Mutating a nanobody against an ArsR family regulator

The target is an ArsR family transcriptional regulator from Oceanicella actignis.

Target sequence: MDLAEFLAALADPVRLGALRIVWSDGEHCVCELMERLGASQSRMSRHMKVLRQAGVVLDRRDRQWVRYRRNPDLSPELTAIVEAVLRAGPAAEDARALAQAKGARAGAQTGVEGGAAR

Starting nanobody, numbered sequentially along the chain: QVQLQESGGGLVQPGGSLRLSCAASGSISDLLLVGWYRQAPGKQREQVATIFRSGMTDYADSVKGRFTISRDNAKNTVYLQMNSLKPEDTAVYYCNAMRLYPRGRYDMSWGQGTQVTVSS

All structures and binding effects here are computed rather than measured, so they may be mistaken.

The first variant combines L100K, G104F and Y106R in CDR3, and is predicted to bind worse than the starting design, our initial baseline. In the baseline, Leu100 rests against target Glu32, the Gly104 backbone hydrogen bonds to target Arg67, and Tyr106 lies against Arg67 while hydrogen bonding to target Asp62. The variant cannot be placed reliably on the target. An arginine at 106 might be repelled by Arg67, but with three simultaneous mutations no single one can be blamed.

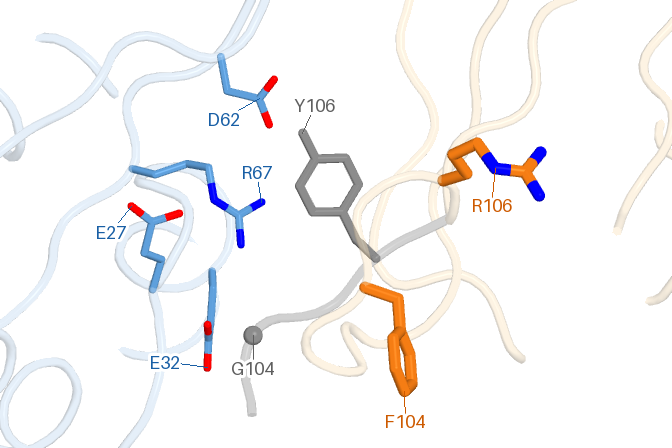
Y106R and G104F laid onto the baseline pose near target Glu27, Glu32, Asp62 and Arg67, with old side chains gray, new ones orange and target residues blue. Dashes in these pictures mark polar contacts in a single prediction; the text goes by what most predictions agree on, which may be fewer bonds.

M56W, in CDR2, is predicted to diminish binding. The binder's Met56 lies against target Met34 and Gly38, at the end of a helix. With tryptophan there, no dependable pose emerges. A flexible methionine can mold itself to such a surface, and a rigid double ring is probably harder to accommodate.

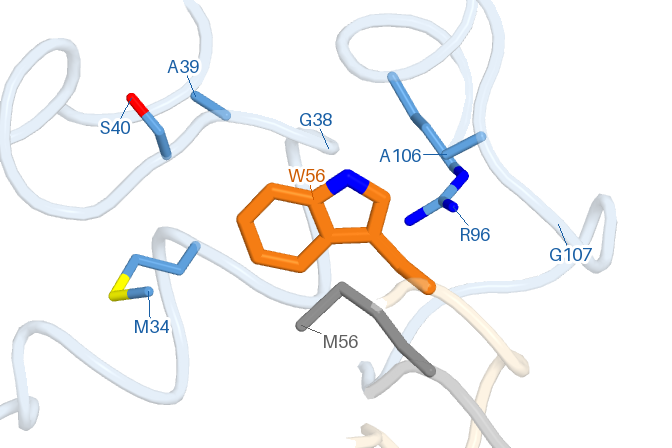
M56W with nearby target residues, including Met34, Gly38, Ala39 and Ser40.

Making L33F in CDR1 together with R103T and Y106G in CDR3 gives a variant predicted to bind worse. In the baseline, Leu33 contacts target Cys31 and Trp65, while Arg103 only grazes the target loop from Asp25 to Glu27. The variant's position is uncertain. Glycine at 106 removes the ring and hydroxyl that engage Arg67 and Asp62, and phenylalanine may crowd position 33, but these effects cannot be separated.

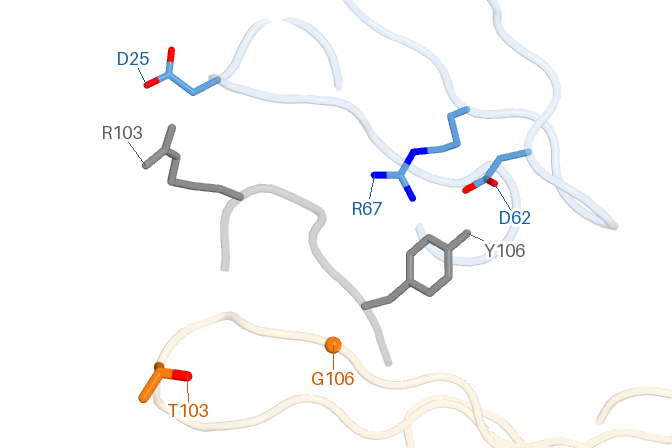
Y106G and R103T laid onto the baseline pose, with target Asp25, Asp62 and Arg67.

M108Q, in CDR3, is predicted to bind much better. Met108 simply leans on target Gln64, whereas Gln108 forms a hydrogen bond with it. The two side chains have similar reach, but the glutamine amide can both donate and accept hydrogen bonds, as can its partner. The gain likely comes from giving a polar target residue a polar neighbor. This variant becomes the baseline.

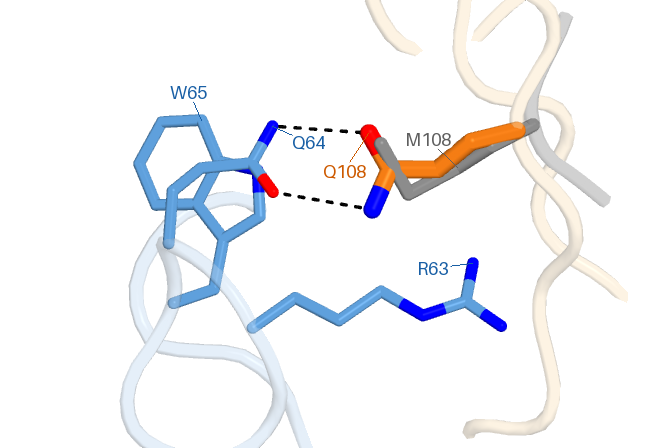
M108Q beside target Arg63, Gln64 and Trp65.

The CDR1 mutation L32R is predicted to diminish binding. Leu32 sits against Cys31 and Glu35 on the target helix. Arg32 instead touches target Glu32 and makes a salt bridge with Glu35, and the pose shifts. The binder gains a hydrogen bond from Ser54 to Glu35 and a contact from Asp58 to target Ser40. However, its Arg53 loses the salt bridge it had with Glu35, and Leu100 leaves Glu32. The new arginine appears to take over an existing charge pair while giving up the contact with Cys31.

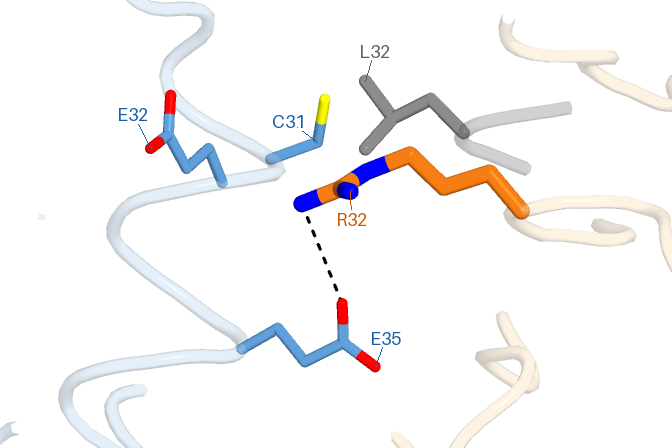
L32R facing target Cys31, Glu32 and Glu35.

With F52I in CDR2, the nanobody is predicted to bind much worse. Phe52 spans target Cys31, Met34 and Glu35, residues on neighboring helical turns, and the isoleucine variant has no well-defined pose. Isoleucine is also hydrophobic, but it is shorter and branches close to the backbone. This suggests that the broad, flat shape of the ring matters here.

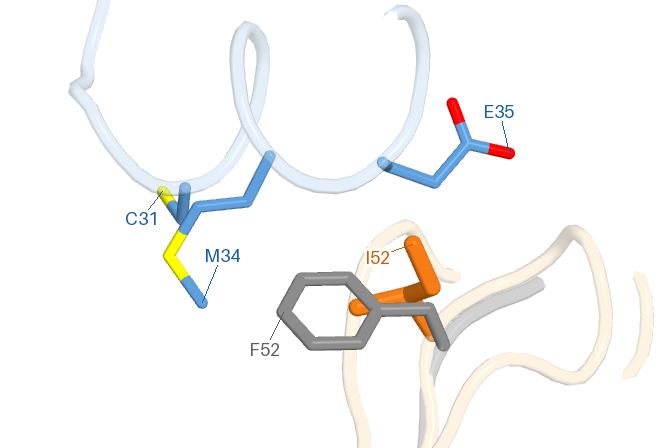
F52I laid onto the baseline pose, with target Cys31, Met34 and Glu35.

R105I, in CDR3, is predicted to leave binding about the same. Arg105 only brushes target Arg67, and so does Ile105. Exchanging a charged side chain for a hydrophobic one with so little effect suggests that this position is peripheral. The baseline keeps its arginine.

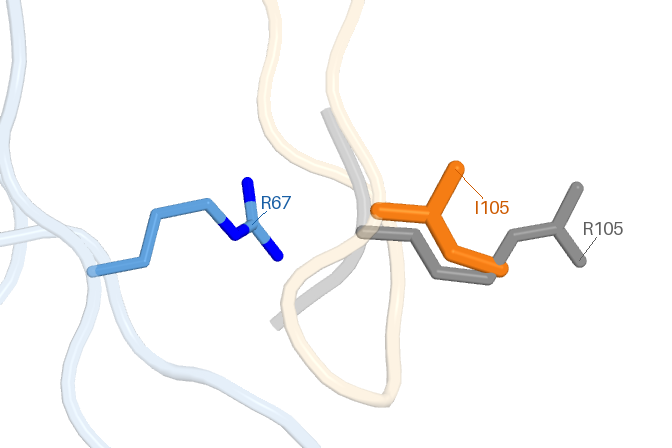
R105I near target Arg67.

N96T, at the base of CDR3, is predicted to bind worse. The binder's Asn96 makes only light contact with target Gln64, and Thr96 has no consistent target contact. Two other interactions disappear: the baseline's hydrogen bond from framework Tyr37 to Gln64, and the contact of Leu33 with Cys31. Asn96 may therefore help organize its neighbors in a way that the branched threonine cannot.

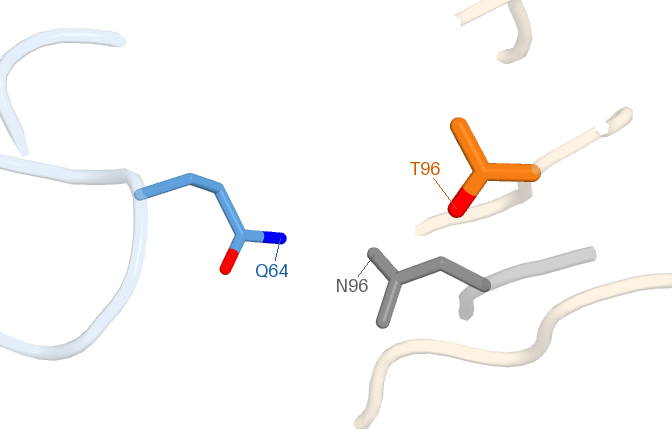
N96T near target Gln64.

Combining L33V in CDR1 with M98I and G104Y in CDR3 is predicted to diminish binding sharply. Leu33 and Met98 both nestle against target Cys31 and Trp65, and the Gly104 backbone bonds to Arg67. The variant has no trustworthy placement. Valine and isoleucine each have less reach than the residue they replace, so they may leave this hydrophobic patch poorly covered, although the tyrosine could also contribute.

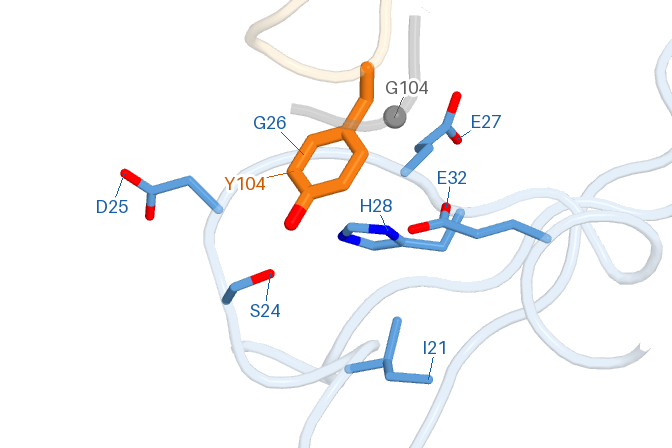
G104Y laid onto the baseline pose, near target residues including Ser24 to His28 and Glu32.

L32T is predicted to bind worse. Where the binder's Leu32 contacts Cys31 and Glu35, the smaller, more polar threonine just skims Glu35. The pose moves and Asp58 meets Ser40, but Leu33 and Phe52 both lose Cys31, and Tyr37 loses its hydrogen bond to Gln64. Taken with L32R, this suggests that a hydrophobic side chain at 32 helps seat the binder around Cys31.

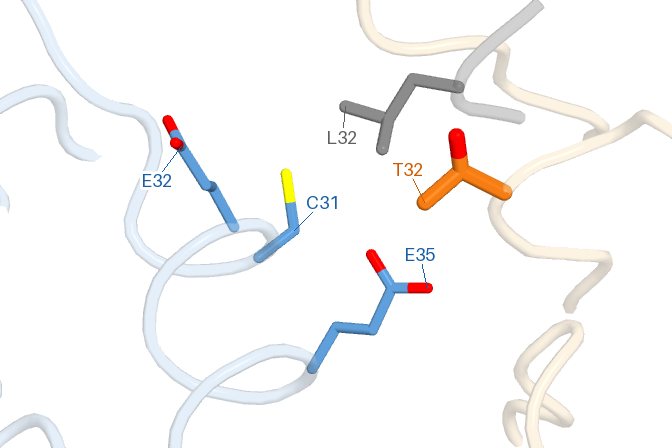
L32T facing target Cys31, Glu32 and Glu35.

S54N, in CDR2, is predicted to boost binding. Ser54 touches target Glu35 and hydrogen bonds to it through its own backbone. Asn54 retains both interactions and adds a hydrogen bond to the backbone of Glu35. The longer amide side chain plausibly reaches a carbonyl left available near the end of the helix. The mutation joins M108Q in the baseline.

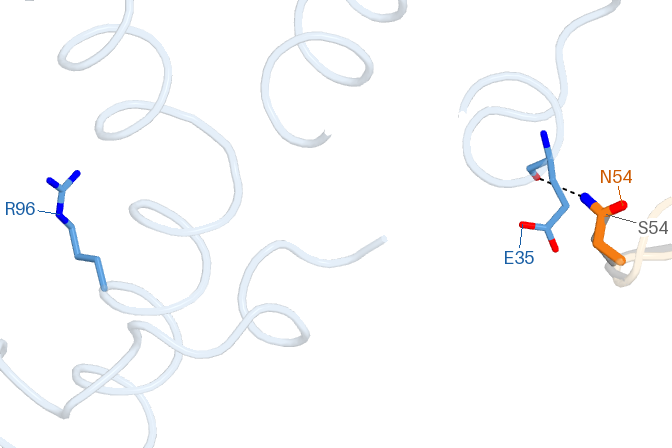
S54N with target Glu35 and Arg96.

A variant carrying L32F in CDR1 with Y101R and G104R in CDR3 is predicted to bind better. Phe32 covers target Cys31, Glu32 and Glu35, as Leu32 does in the current baseline. Neither tyrosine nor arginine at 101 makes a lasting target contact. Arg104 keeps the backbone hydrogen bond to Arg67 and also reaches a target loop, where it lies against His28 and hydrogen bonds to the backbones of Asp25 and Glu27.

Elsewhere, the binder's Asp58 gains contact with Ser40 and a hydrogen bond to the Gln41 backbone. Asn54 loses the bond from its own backbone to Glu35, Leu100 leaves Glu32, and Arg103 leaves Asp25. Arginine's hydrogen bond donors and positive charge suit the acidic loop, making G104R an appealing explanation, but no variant isolates it. All three mutations pass into the baseline.

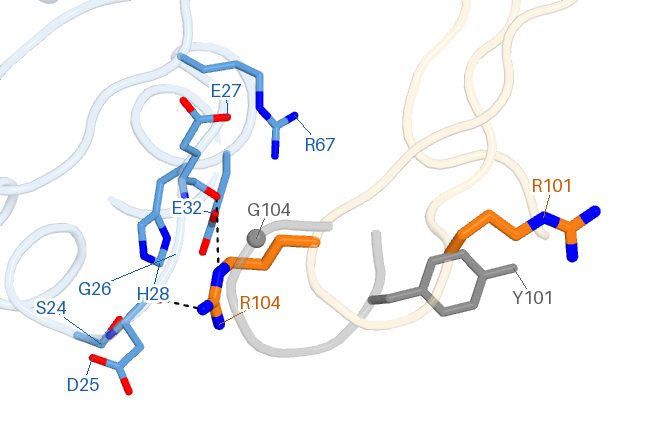
G104R and Y101R, with target Ser24 to His28, Glu32 and Arg67.

L33W, in CDR1, is predicted to bind far worse. Leu33 fits against target Cys31 and Trp65, and replacing it leaves no credible pose. Tryptophan is probably too bulky for a site shared with the binder's Met98. The earlier phenylalanine and valine variants are consistent with a preference for leucine's size and shape, although both carried other mutations.

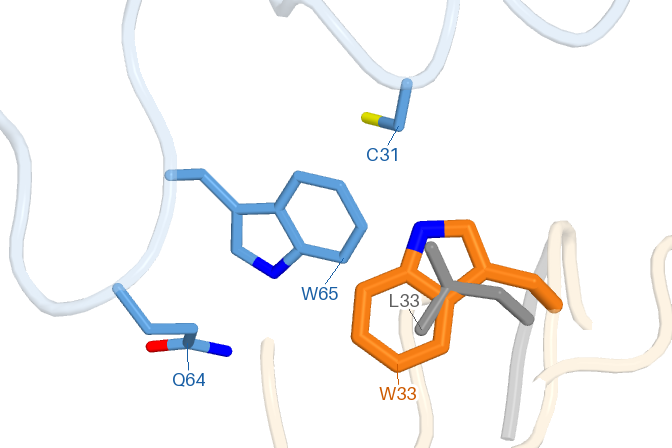
L33W beside target Cys31, Gln64 and Trp65.

F32W is predicted to diminish binding. The binder's Trp32 keeps the contacts of Phe32 with Cys31, Glu32 and Glu35, and adds a hydrogen bond to Glu35. Meanwhile, Arg53 loses its salt bridge to that glutamate and Asn54 loses its hydrogen bond to the Glu35 backbone. As with L32R, a new polar interaction from position 32 seems to compete with those CDR2 already makes.

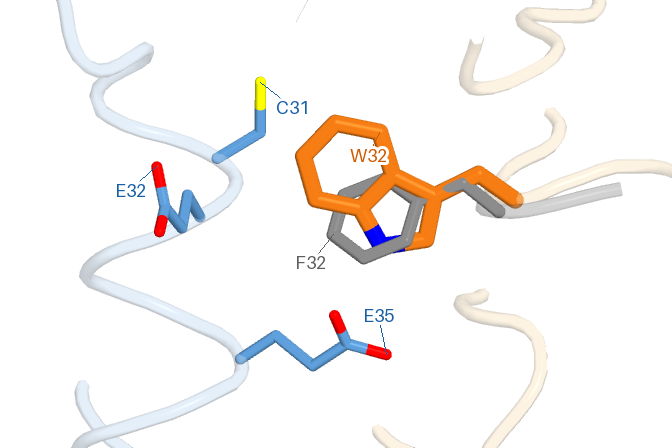
F32W facing target Cys31, Glu32 and Glu35.

After N54G in CDR2, the nanobody is predicted to bind worse. Asn54 touches target Glu35 and bonds to its backbone, whereas glycine makes no regular contact with the target. The neighboring salt bridge from Arg53 is lost too. Removing the side chain may also loosen the loop, which fits the benefit predicted for asparagine over serine.

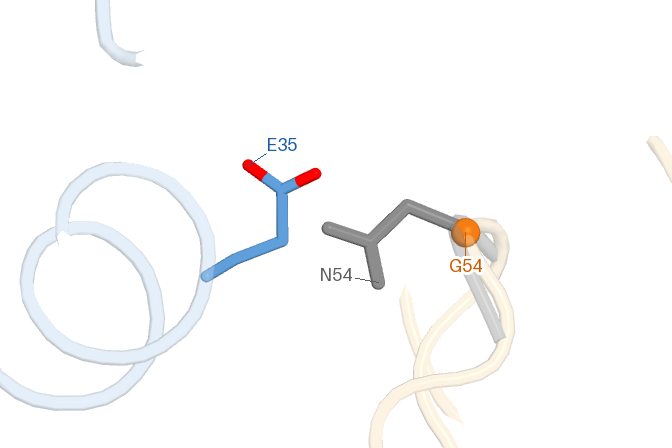
N54G near target Glu35.

D58E, also in CDR2, is predicted to diminish binding. Both side chains contact target Met34 and Ser40, but only Asp58 hydrogen bonds to the backbone of Gln41. Glutamate has the same charge and one more methylene group, which likely carries its carboxylate out of position. The binder's Arg104 also loses its bond to the Glu27 backbone, a distant change that the local contacts do not explain.

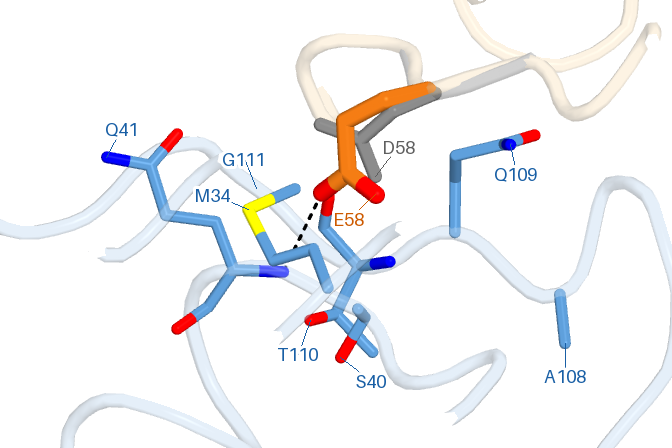
D58E with the old binder laid onto the new pose, near target residues including Met34, Ser40 and Gln41.

The CDR3 mutation Y106L is predicted to bind worse. In the current baseline, Tyr106 lies against target Cys29, Arg63 and Trp65 and hydrogen bonds to both the side chain and backbone of Asp62. Leu106 touches Cys29, Asp62 and Trp65 and preserves a bond from its backbone to Arg63, but it cannot reproduce the bonds to Asp62. Leu33 also loses contact with Cys31. Tyrosine seems suited here because it offers both a ring and a hydroxyl.

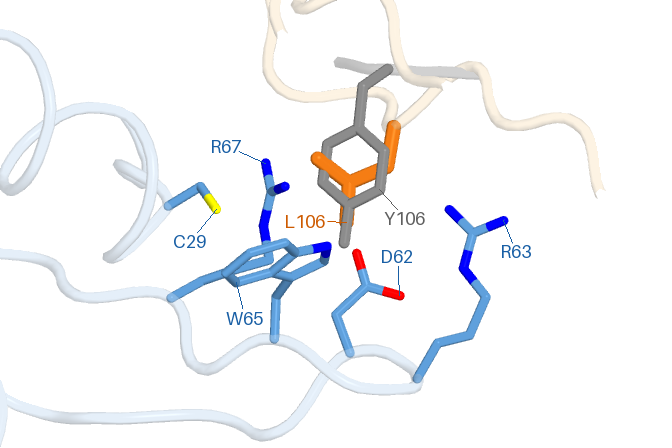
Y106L among target Cys29, Asp62, Arg63, Trp65 and Arg67.

The best design carries L32F, S54N, Y101R, G104R and M108Q. It has a confidently modelled interface and is predicted to bind much better than the starting nanobody.

Final sequence: QVQLQESGGGLVQPGGSLRLSCAASGSISDLFLVGWYRQAPGKQREQVATIFRNGMTDYADSVKGRFTISRDNAKNTVYLQMNSLKPEDTAVYYCNAMRLRPRRRYDQSWGQGTQVTVSS

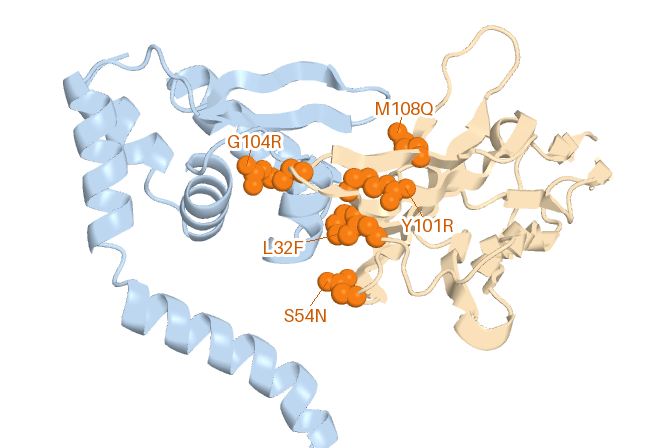
The final complex, with the target pale blue, the binder pale orange and the side chains that differ from the start as orange spheres.

For this target, the predictions favor well-fitted hydrophobic side chains over Cys31, Met34 and Trp65. In the binder, these are phenylalanine or leucine at 32, leucine at 33, phenylalanine at 52, and methionine at 56 and 98, though position 98 is never varied alone. Tryptophan is disfavored at 32, 33 and 56, as are threonine at 32 and isoleucine at 52.

Around this patch, the predictions favor polar partners of the right reach. Target Gln64 is met by binder Gln108, which gives the largest predicted gain, along with Tyr37 and Asn96. Target Glu35 pairs with Arg53 and Asn54, and a competing donor at position 32 is best avoided. Binder Asp58 suits the Gln41 backbone better than glutamate does, and position 106 calls for tyrosine against Asp62. Arg104 appears to complement the target loop from Asp25 to His28, though its support comes only from a combined variant. Positions 101 and 105 make little or no contact and seem to offer the most freedom.